Target sequence (DUF4430 domain-containing protein from Nibribacter, possibly a single domain of it): MAQASQPEKELTVTLNGKPINFEEKYSIDQLRGKLDFTIKDANLVKVTIYLIRGALPFNIYTINGPDDYKDFQFAEWLKGNKGKAKEGKGFQHAKRGDRVLFEYVWDGGASAVNLHLK

Starting sequence (a 92-residue minibinder): SVRISFSFRINGRPVGRIELVVRLGNIDRAYEQLLAFRAYQEYIIEKYLREGRISREEARRYMRELRREYNEIMRRLSEAEERLRREAERRR

The predicted pose of the binder on its target:
Amino acid sequence: MAQASQPEKELTVTLNGKPINFEEKYSIDQLRGKLDFTIKDANLVKVTIYLIRGALPFNIYTINGPDDYKDFQFAEWLKGNKGKAKEGKGFQHAKRGDRVLFEYVWDGGASAVNLHLK
Amino acid sequence: SVRISFSFRINGRPVGRIELVVRLGNIDRAYEQLLAFRAYQEYIIEKYLREGRISREEARRYMRELRREYNEIMRRLSEAEERLRREAERRR
């Protein structure tokens, strides 16, 4: 069983070079800037960012390599600036209490970590 | 607590398995782990396709099966969450 023998690895997410502390809650205004992603002693394959309310993701952004995130405007994405509402069913902005889930895959496994919004 | 298991097979062989013991205190982590497990199985399917161990049509079939199984397990987790919350409310 591949999953049973793989140690979990931690994702480091930095914002303007400063590590995000996943034990803390952040407001959207605190999340302005450029994200960067690293994982120690492994090759990061993919990061998928989910905006989640309750049990359901309502927005998704996929990063397949460094070129996909160097111009990514995370705080603007959280505010819904990349989409339109359609009869209340379009992309919604993030709100207090939402979670931002960073799902990540490396060459030996996958894991995820939540960033909680205040 | 509620126990949930999820395993996936390619060419009849198990390629991944996860087992969760779910409580109200770890429900968010349980959702995280299931999502990550699915993501890794997707990577394994793609890897097998690149290595020529499965065909493109087989890869599409495995992706559909993985999604179906994942959705069913997520539904079970959601139902378990509701049950645990109702039980906690009654004991308050």
């Amino acid at each position: 069983m591949a999953q049973a023998s793989q140690p979990e690895k931690e994702l480091t997410v930095t914002l303007n070079g400063k590590p995000i502390n996943f034990e803390e809650k952040y407001s959207i205004d605190q999340l302005r800037g450029k994200l960067d992603f690293t994982i120690k002693d492994a090759n990061l394959v993919k990061v998928t960012i989910y905006l989640i309310r309750g049990a359901l993701p309502f927005n998704i952004y996929t990063i397949n390599g460094p070129d996909d995130y160097k111009d990514f405007q995370f705080a603007e994405w959280l505010k819904g600036n990349k989409g339109k509402a359609k009869e209340g069913k379009g992309f919604q902005h993030a709100k207090r209490g939402d979670r931002v889930l960073f799902e990540y895959v490396w060459d030996g496994g996958a894991s995820a970590v939540n960033l909680h919004l205040k | 607590s509620v126990r949930i298991s999820f395993s996936f097979r390619i060419n009849g062989r198990p390629v991944g398995r996860i087992e969760l013991v779910v409580r109200l205190g770890n429900i968010d982590r349980a959702y995280e782990q299931l999502l990550a497990f699915r993501a890794y199985q997707e990577y394994i399917i793609e890897k097998y396709l690149r290595e020529g161990r499965i065909s493109r049509e087989e890869a599409r079939r495995y992706m559909r099966e993985l999604r179906r199984e994942y959705n069913e397990i997520m539904r079970r987790l959601s139902e378990a969450e509701e049950r645990l919350r109702r039980e906690a409310e009654r004991r308050r």

The site lay on the target's strands and adjoining loops, and the starting binder met it with its first helix. Near one end, binder Arg29 and Glu32 made polar contacts with target Glu8, Ala112 and Asn114. In the middle, binder Leu35, Arg38 and Ala39 covered target Tyr50, Leu101 and Glu103, while binder Ala36 and Tyr40 lay along the target's stretch of small residues from Gly108 to Ser111. Farther on, binder Tyr43 rested on target Val45 and Val105.

All structures and binding outcomes described here were computational predictions, and none was measured in an experiment. Each trial introduced one or more mutations into the template, the best design up to that point, and was compared with it.

Trial 1 put threonine in place of binder Tyr40, and predicted affinity declined from that of the template. The tyrosine had lain against target Gly108, Gly109 and Ala110, whereas the variant could not be placed on the target with confidence. Glycine and alanine leave the backbone exposed, offering a surface that a broad ring can cover, and the short, branched threonine probably could not reach across it. Tyr40 was retained.

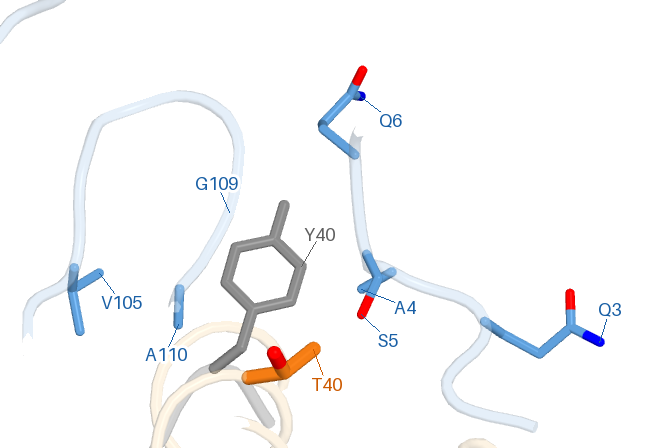
Threonine in place of binder Tyr40 near target Val105, Gly109 and Ala110, with the old side chain in gray, the new one in orange and target residues in blue. Only one of the repeated predictions is pictured each time, with dashes for its possible hydrogen bonds; the text follows the consensus of the predictions, so the two can differ.

In trial 2, a variant with glutamate in place of binder Ala36 was compared with the template, and its predicted binding was judged worse. The alanine had fitted against target Ala110 and Ser111; with glutamate, no reliable bound arrangement emerged. A long, charged side chain was probably hard to accommodate in this close contact, where it would have had to shed water and approach the like charge of target Glu103. The mutation was discarded.

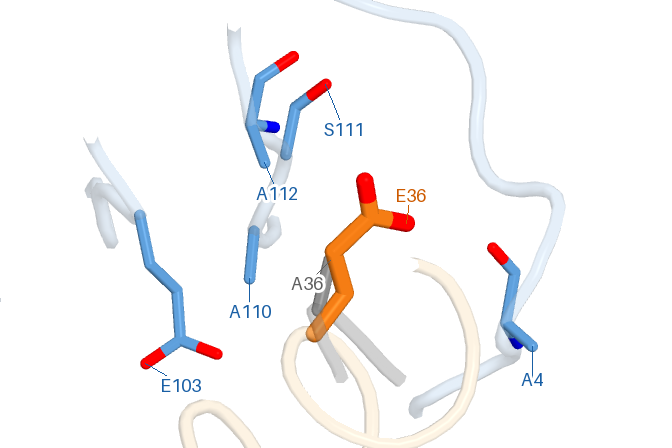
Glutamate in place of binder Ala36, with target Glu103, Ala110, Ser111 and Ala112.

In the simulations of trial 3, the variant with glutamate in place of binder Asp28 was predicted to bind more favorably than the template. The aspartate had only grazed target Arg99, Asn114 and His116, but the glutamate formed a salt bridge with Arg99. Both residues carry the same charge, so the extra methylene group presumably supplied the reach needed to pair with the arginine. Binder Tyr43 also gained a contact with target Asp107. This variant became the template.

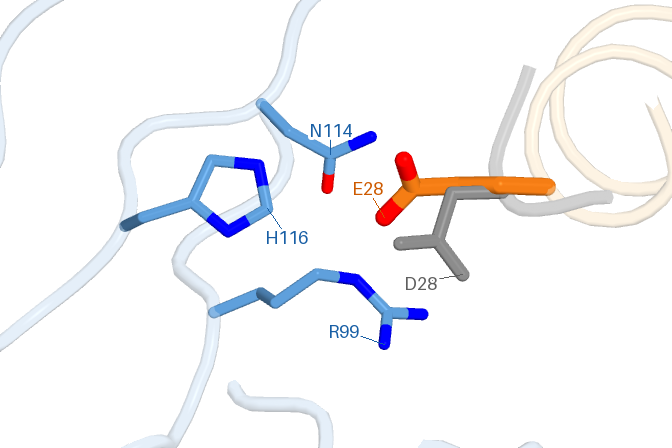
Glutamate in place of binder Asp28, with target Arg99, Asn114 and His116.

For trial 4, calculations indicated that arginine in place of binder Pro14 was essentially neutral toward complex formation. This position lay in the binder's second strand, and neither residue made a lasting contact with the target, so the added charge apparently had no partner there. The template was unchanged.

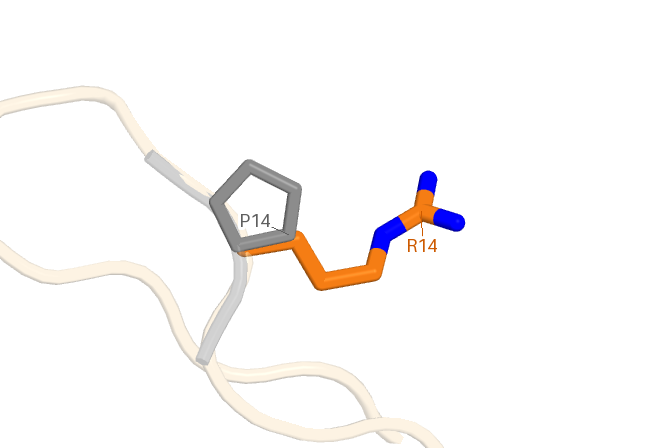
Arginine in place of binder Pro14, with no target residue near enough to be drawn.

With histidine in place of binder Tyr43, in trial 5, the binder was predicted to hold the target less tightly. The tyrosine had contacted target Val45, Val105 and Asp107, and histidine kept only the two valines. Its smaller, more polar ring may have covered the valines less well, besides falling short of the loop bearing Asp107. Tyrosine stayed in the template.

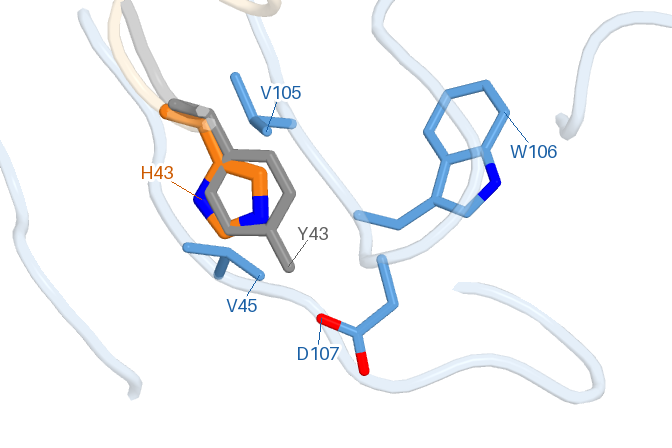
Histidine in place of binder Tyr43, with target Val45, Val105, Trp106 and Asp107.

Trial 6 placed aspartate in the position of binder Glu32 and gave a large gain in predicted affinity. In the template, the glutamate had hydrogen-bonded to target Asn114. The aspartate preserved that bond, added a salt bridge to target Arg99 and packed against target Leu101. The shorter side chain seemed to hold its carboxylate where it could serve both polar partners, and Arg99 now had two binder acids, at positions 28 and 32, one helical turn apart. The gain came even though binder Leu35 lost contact with target Leu101 and Glu103, and binder Arg38 lost its hydrogen bond to target Tyr50. Asp32 was carried forward alongside Glu28.

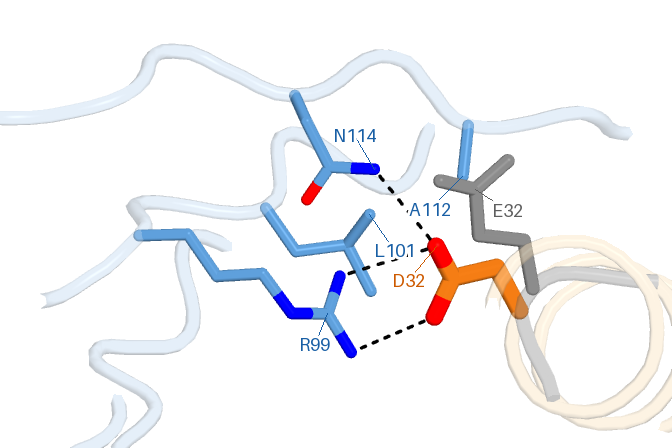
Aspartate in place of binder Glu32, with target Arg99, Leu101, Ala112 and Asn114.

Trial 7 put glutamate in place of binder Arg76, and predicted affinity showed no real departure from the template. Neither side chain at this position in the second helix engaged the target consistently, which probably explained why even a reversal of charge was tolerated. The mutation was not kept.

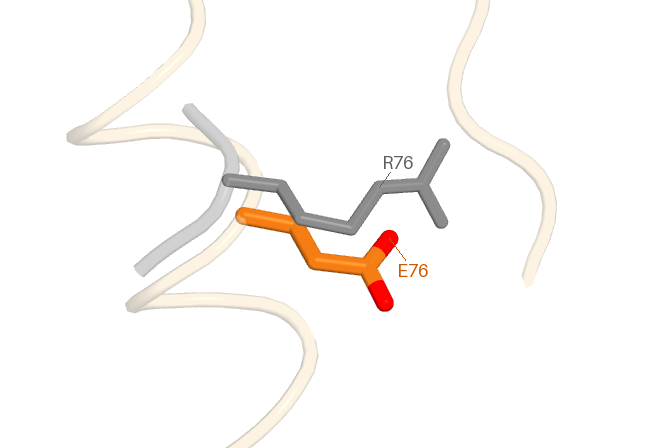
Glutamate in place of binder Arg76, with no target residue within drawing range.

In trial 8, arginine in place of binder Pro14 was assessed against the template that now carried Asp32, and its predicted binding was judged equivalent. As before, the position had no stable contact with the target, and proline was retained.

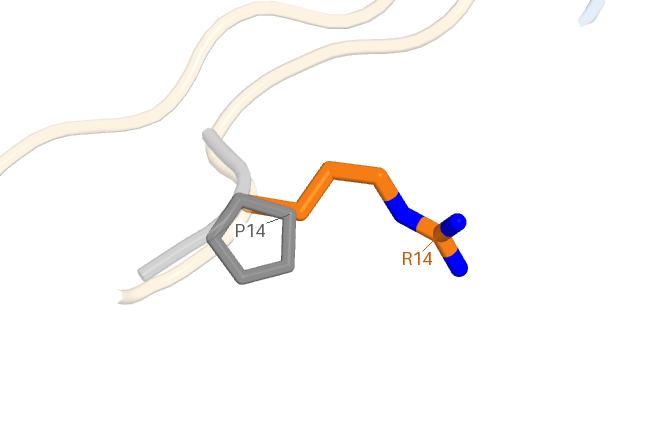
Arginine in place of binder Pro14, with no target residue close enough to appear.

Simulated in complex with the target, the trial 9 variant, with leucine in place of binder Arg29, was predicted to bind far less favorably than the template. The arginine had formed a salt bridge with target Glu8 and a hydrogen bond to the backbone of target Ala112. Leucine made no persistent contact at all. Its shorter, uncharged side chain cannot donate a hydrogen bond, so the loss of these polar links was the likely cause. Arg29 was retained.

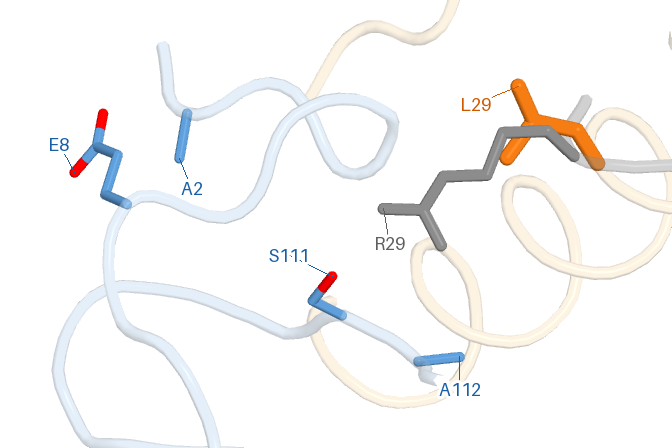
Leucine in place of binder Arg29, with target Ala2, Glu8, Ser111 and Ala112.

The calculations for trial 10 indicated that tryptophan in place of binder Phe37 neither favored nor disfavored complex formation appreciably. Although it belonged to the binding helix, this position did not engage the target with either ring. A salt bridge appeared elsewhere, between binder Glu42 and target Lys46, but brought no clear predicted benefit. The template stood.

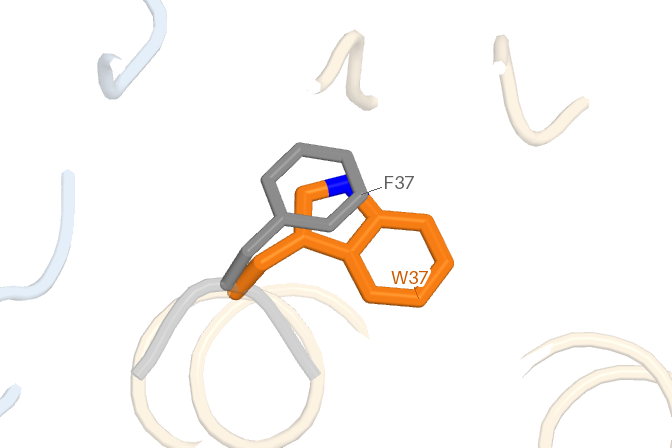
Tryptophan in place of binder Phe37, with no target residue near enough to be shown.

With threonine in place of binder Ala30, in trial 11, the modelled binder appeared to hold the target about as tightly as before. Neither residue maintained a target contact, in contrast to the adjacent Arg29; neighbors in a helix point in quite different directions. Alanine was kept.

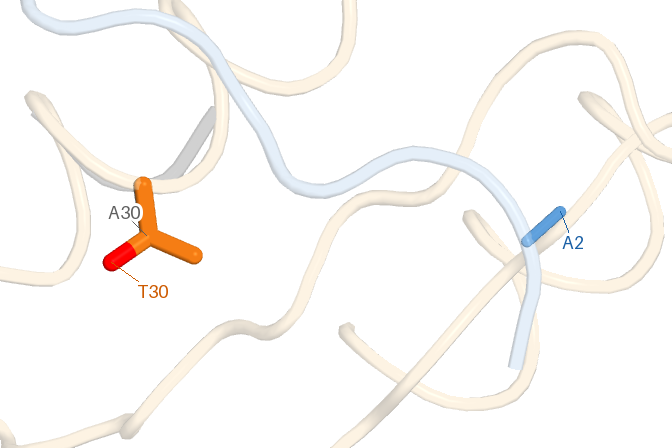
Threonine in place of binder Ala30, with target Ala2.

Trial 12 combined three binder mutations, valine in place of Ala36, histidine in place of Tyr43 and glutamine in place of Ser78, and gave a gain in predicted affinity. Valine kept the alanine's contacts with target Ala110 and Ser111 and extended them to Ala112. Histidine stayed on target Val45 and Val105 but gave up the packing and hydrogen bond that tyrosine had made with target Asp107. In the second helix, glutamine just brushed target Leu56, where serine had made no regular contact. Elsewhere, binder Ile18 met target Ala2, binder Tyr31 met target Ala55 and binder Glu42 paired with target Lys46, while the salt bridge from binder Arg29 to target Glu8 disappeared.

The gain could not be assigned to any one mutation. Valine was a plausible contributor, since a compact nonpolar group might fill space that the charged glutamate of trial 2 could not occupy, but it was never tested alone. Histidine by itself had been unfavorable on an earlier template, so it may have been offset by the other changes or better tolerated in the new setting. All three mutations entered the template.

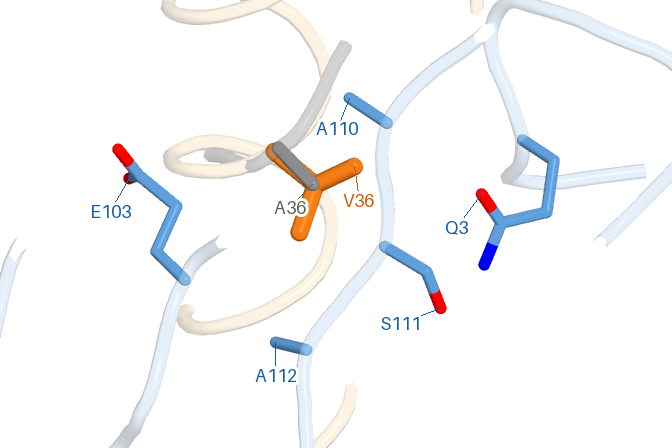
Valine in place of binder Ala36, with target Gln3, Glu103, Ala110, Ser111 and Ala112.

Trial 13 introduced tryptophan in place of binder Phe37 into this template, and predicted affinity remained about level. The larger ring again found no steady partner on the target. A contact that the template made between binder Gln33 and target Ala2 was lost, seemingly at little cost. Phenylalanine was retained.

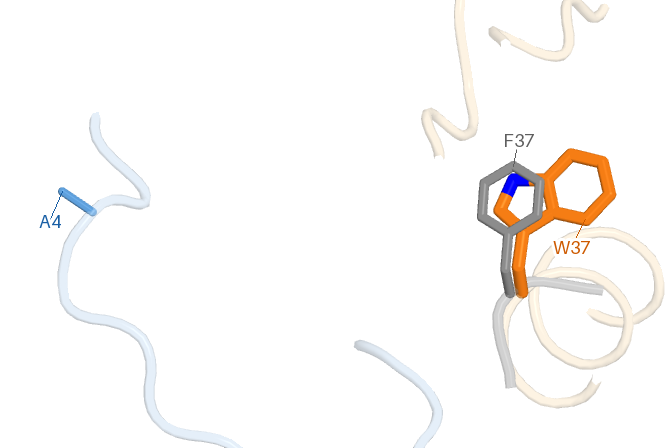
Tryptophan in place of binder Phe37, with target Ala4.

In trial 14, the variant with aspartate in place of binder Glu42 was judged comparable to the template in predicted binding. Both acids formed a salt bridge with target Lys46, and the Gln33 contact with target Ala2 again dropped out. Acid length had mattered at positions 28 and 32, but here the flexible lysine could presumably adjust to either. Glu42 was kept.

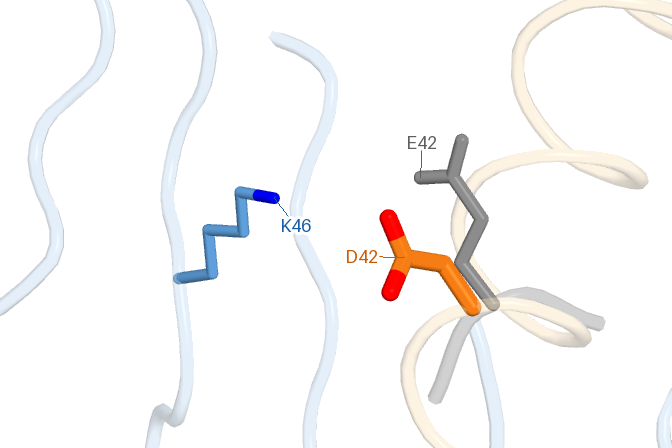
Aspartate in place of binder Glu42, with target Lys46.

The trial 15 variant carried arginine in place of Pro14, tryptophan in place of Phe37 and leucine in place of Met74, and in simulations this binder was predicted to bind about as favorably as the template. Positions 14 and 37 remained without stable target contacts. In the second helix, methionine had packed against target Leu56, which the shorter leucine only skimmed, and binder Gln33 lost target Ala2. The result suggested that close packing on Leu56 was not critical, although the leucine mutation was not isolated. None of the three was adopted.

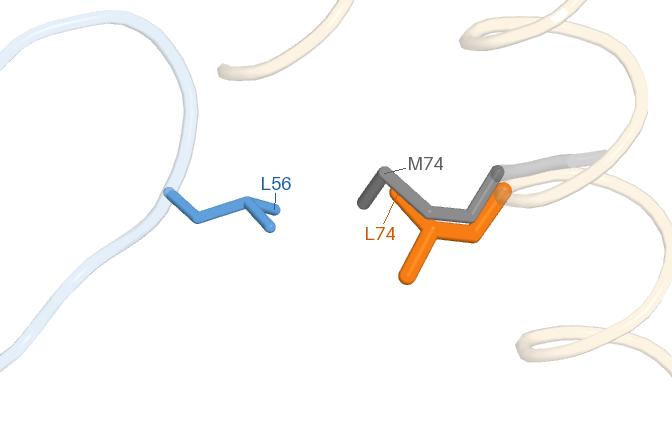
Leucine in place of binder Met74, with target Leu56.

Calculations in trial 16 indicated that arginine in place of binder Pro14, alone on the current template, was neutral toward complex formation. The arginine made no sustained target contact, and the only loss was that between binder Gln33 and target Ala2. The template was unchanged.

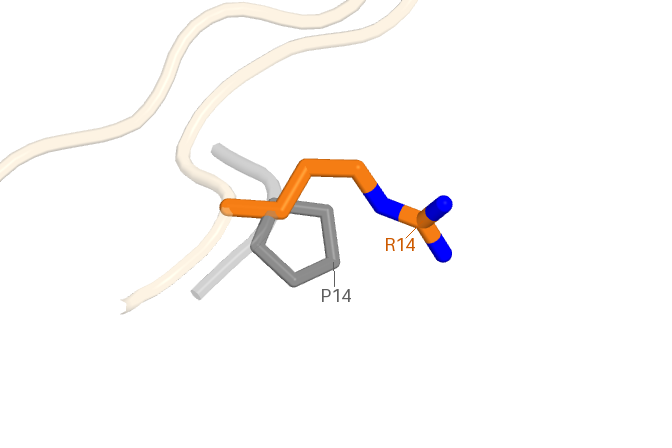
Arginine in place of binder Pro14, with no target residue sufficiently close to be drawn.

With glutamate in place of binder Arg76, in trial 17, the binder was expected to hold the target about as tightly as the template did. The position still had no regular contact with the target whichever charge it carried, and arginine was retained.

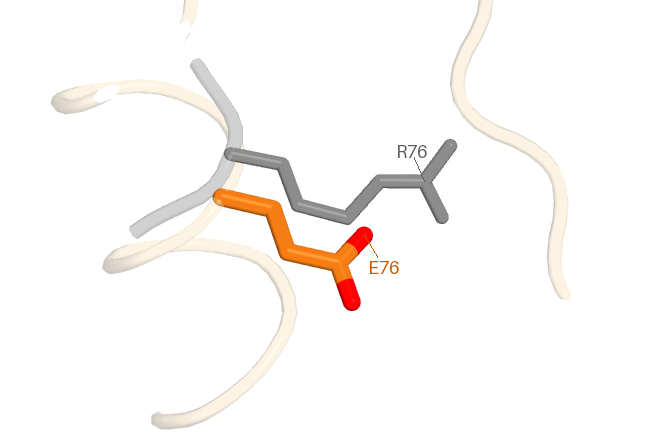
Glutamate in place of binder Arg76, with no target residue near enough to appear.

Trial 18 put arginine in place of binder His43 and gave a large loss in predicted affinity. Arginine still lay on target Val45 and Val105, so the local partners alone did not explain the result. However, the neighboring salt bridge from binder Glu42 to target Lys46 was lost, as were the contacts of binder Ile18 and Gln33 with target Ala2. A flexible, positively charged side chain may have suited the two valines less well than a ring, and may have been repelled by Lys46, shifting the binder more widely. His43 was retained.

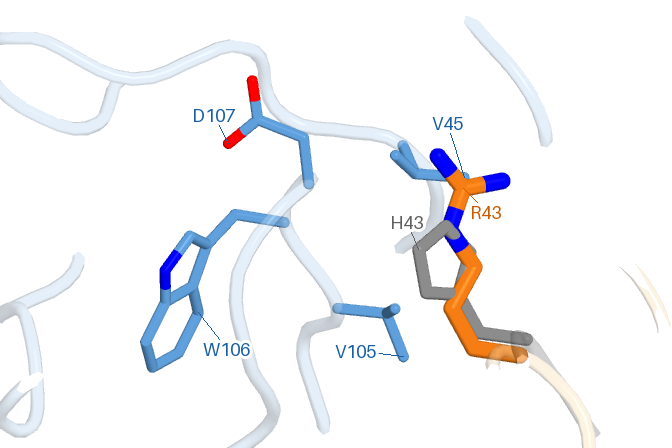
Arginine in place of binder His43, with target Val45, Val105, Trp106 and Asp107.

Trial 19 put isoleucine in place of binder Leu35, and predicted affinity declined from that of the template. Leucine had packed on target Tyr50, while isoleucine also reached Leu101 and Glu103; at a distance, binder Ile18 and Gln33 lost target Ala2. The wider local contact thus did not account for the decline. Isoleucine branches next to the backbone and may have seated the helix less well. Leu35 was kept.

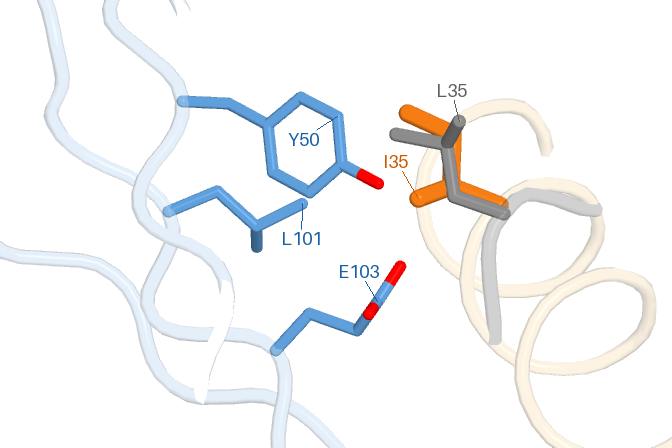
Isoleucine in place of binder Leu35, with target Tyr50, Leu101 and Glu103.

The best design overall was the trial 12 variant, which carried Glu28, Asp32, Val36, His43 and Gln78. It was predicted to bind far better than the starting design, and its interface was modelled with confidence.

Final sequence: SVRISFSFRINGRPVGRIELVVRLGNIERAYDQLLVFRAYQEHIIEKYLREGRISREEARRYMRELRREYNEIMRRLQEAEERLRREAERRR

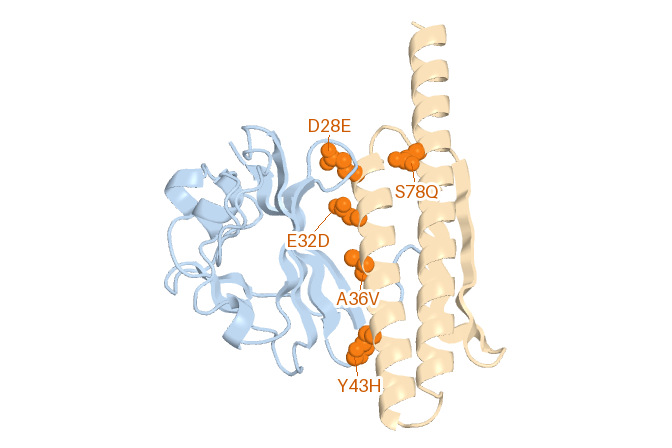
The whole final complex, with the target in pale blue, the binder in pale orange and the side chains that differ from the starting design as orange spheres.

Taken together, the predictions favored a helix laid across the target's strands, with acids of well-matched length facing target Arg99: glutamate at binder position 28 and aspartate at 32, the latter also meeting target Leu101 and Asn114. They favored arginine over leucine at 29, although its initial contacts were not among those of the final model. In the middle of the helix, they favored leucine at 35 against target Tyr50, a small nonpolar residue at 36 against target Ala110 to Ala112, and the broad ring of tyrosine at 40 over target Gly108 to Ala110. Position 43, on target Val45 and Val105, was best served by a ring, with tyrosine preferred to histidine in the only direct comparison, and either acid sufficed at 42 opposite target Lys46.

The final model also placed binder Ala39 on target Glu103, Tyr31 on target Ala55 and Met74 on target Leu56, with binder Ile18, Glu19 and Gln33 meeting the target's first two residues, though the value of these contacts was not established. The predictions argued against leucine at 29, isoleucine at 35, glutamate at 36, threonine at 40 and arginine at 43, and were indifferent to the mutations tried at 14, 30, 37 and 76, which had no steady hold on the target.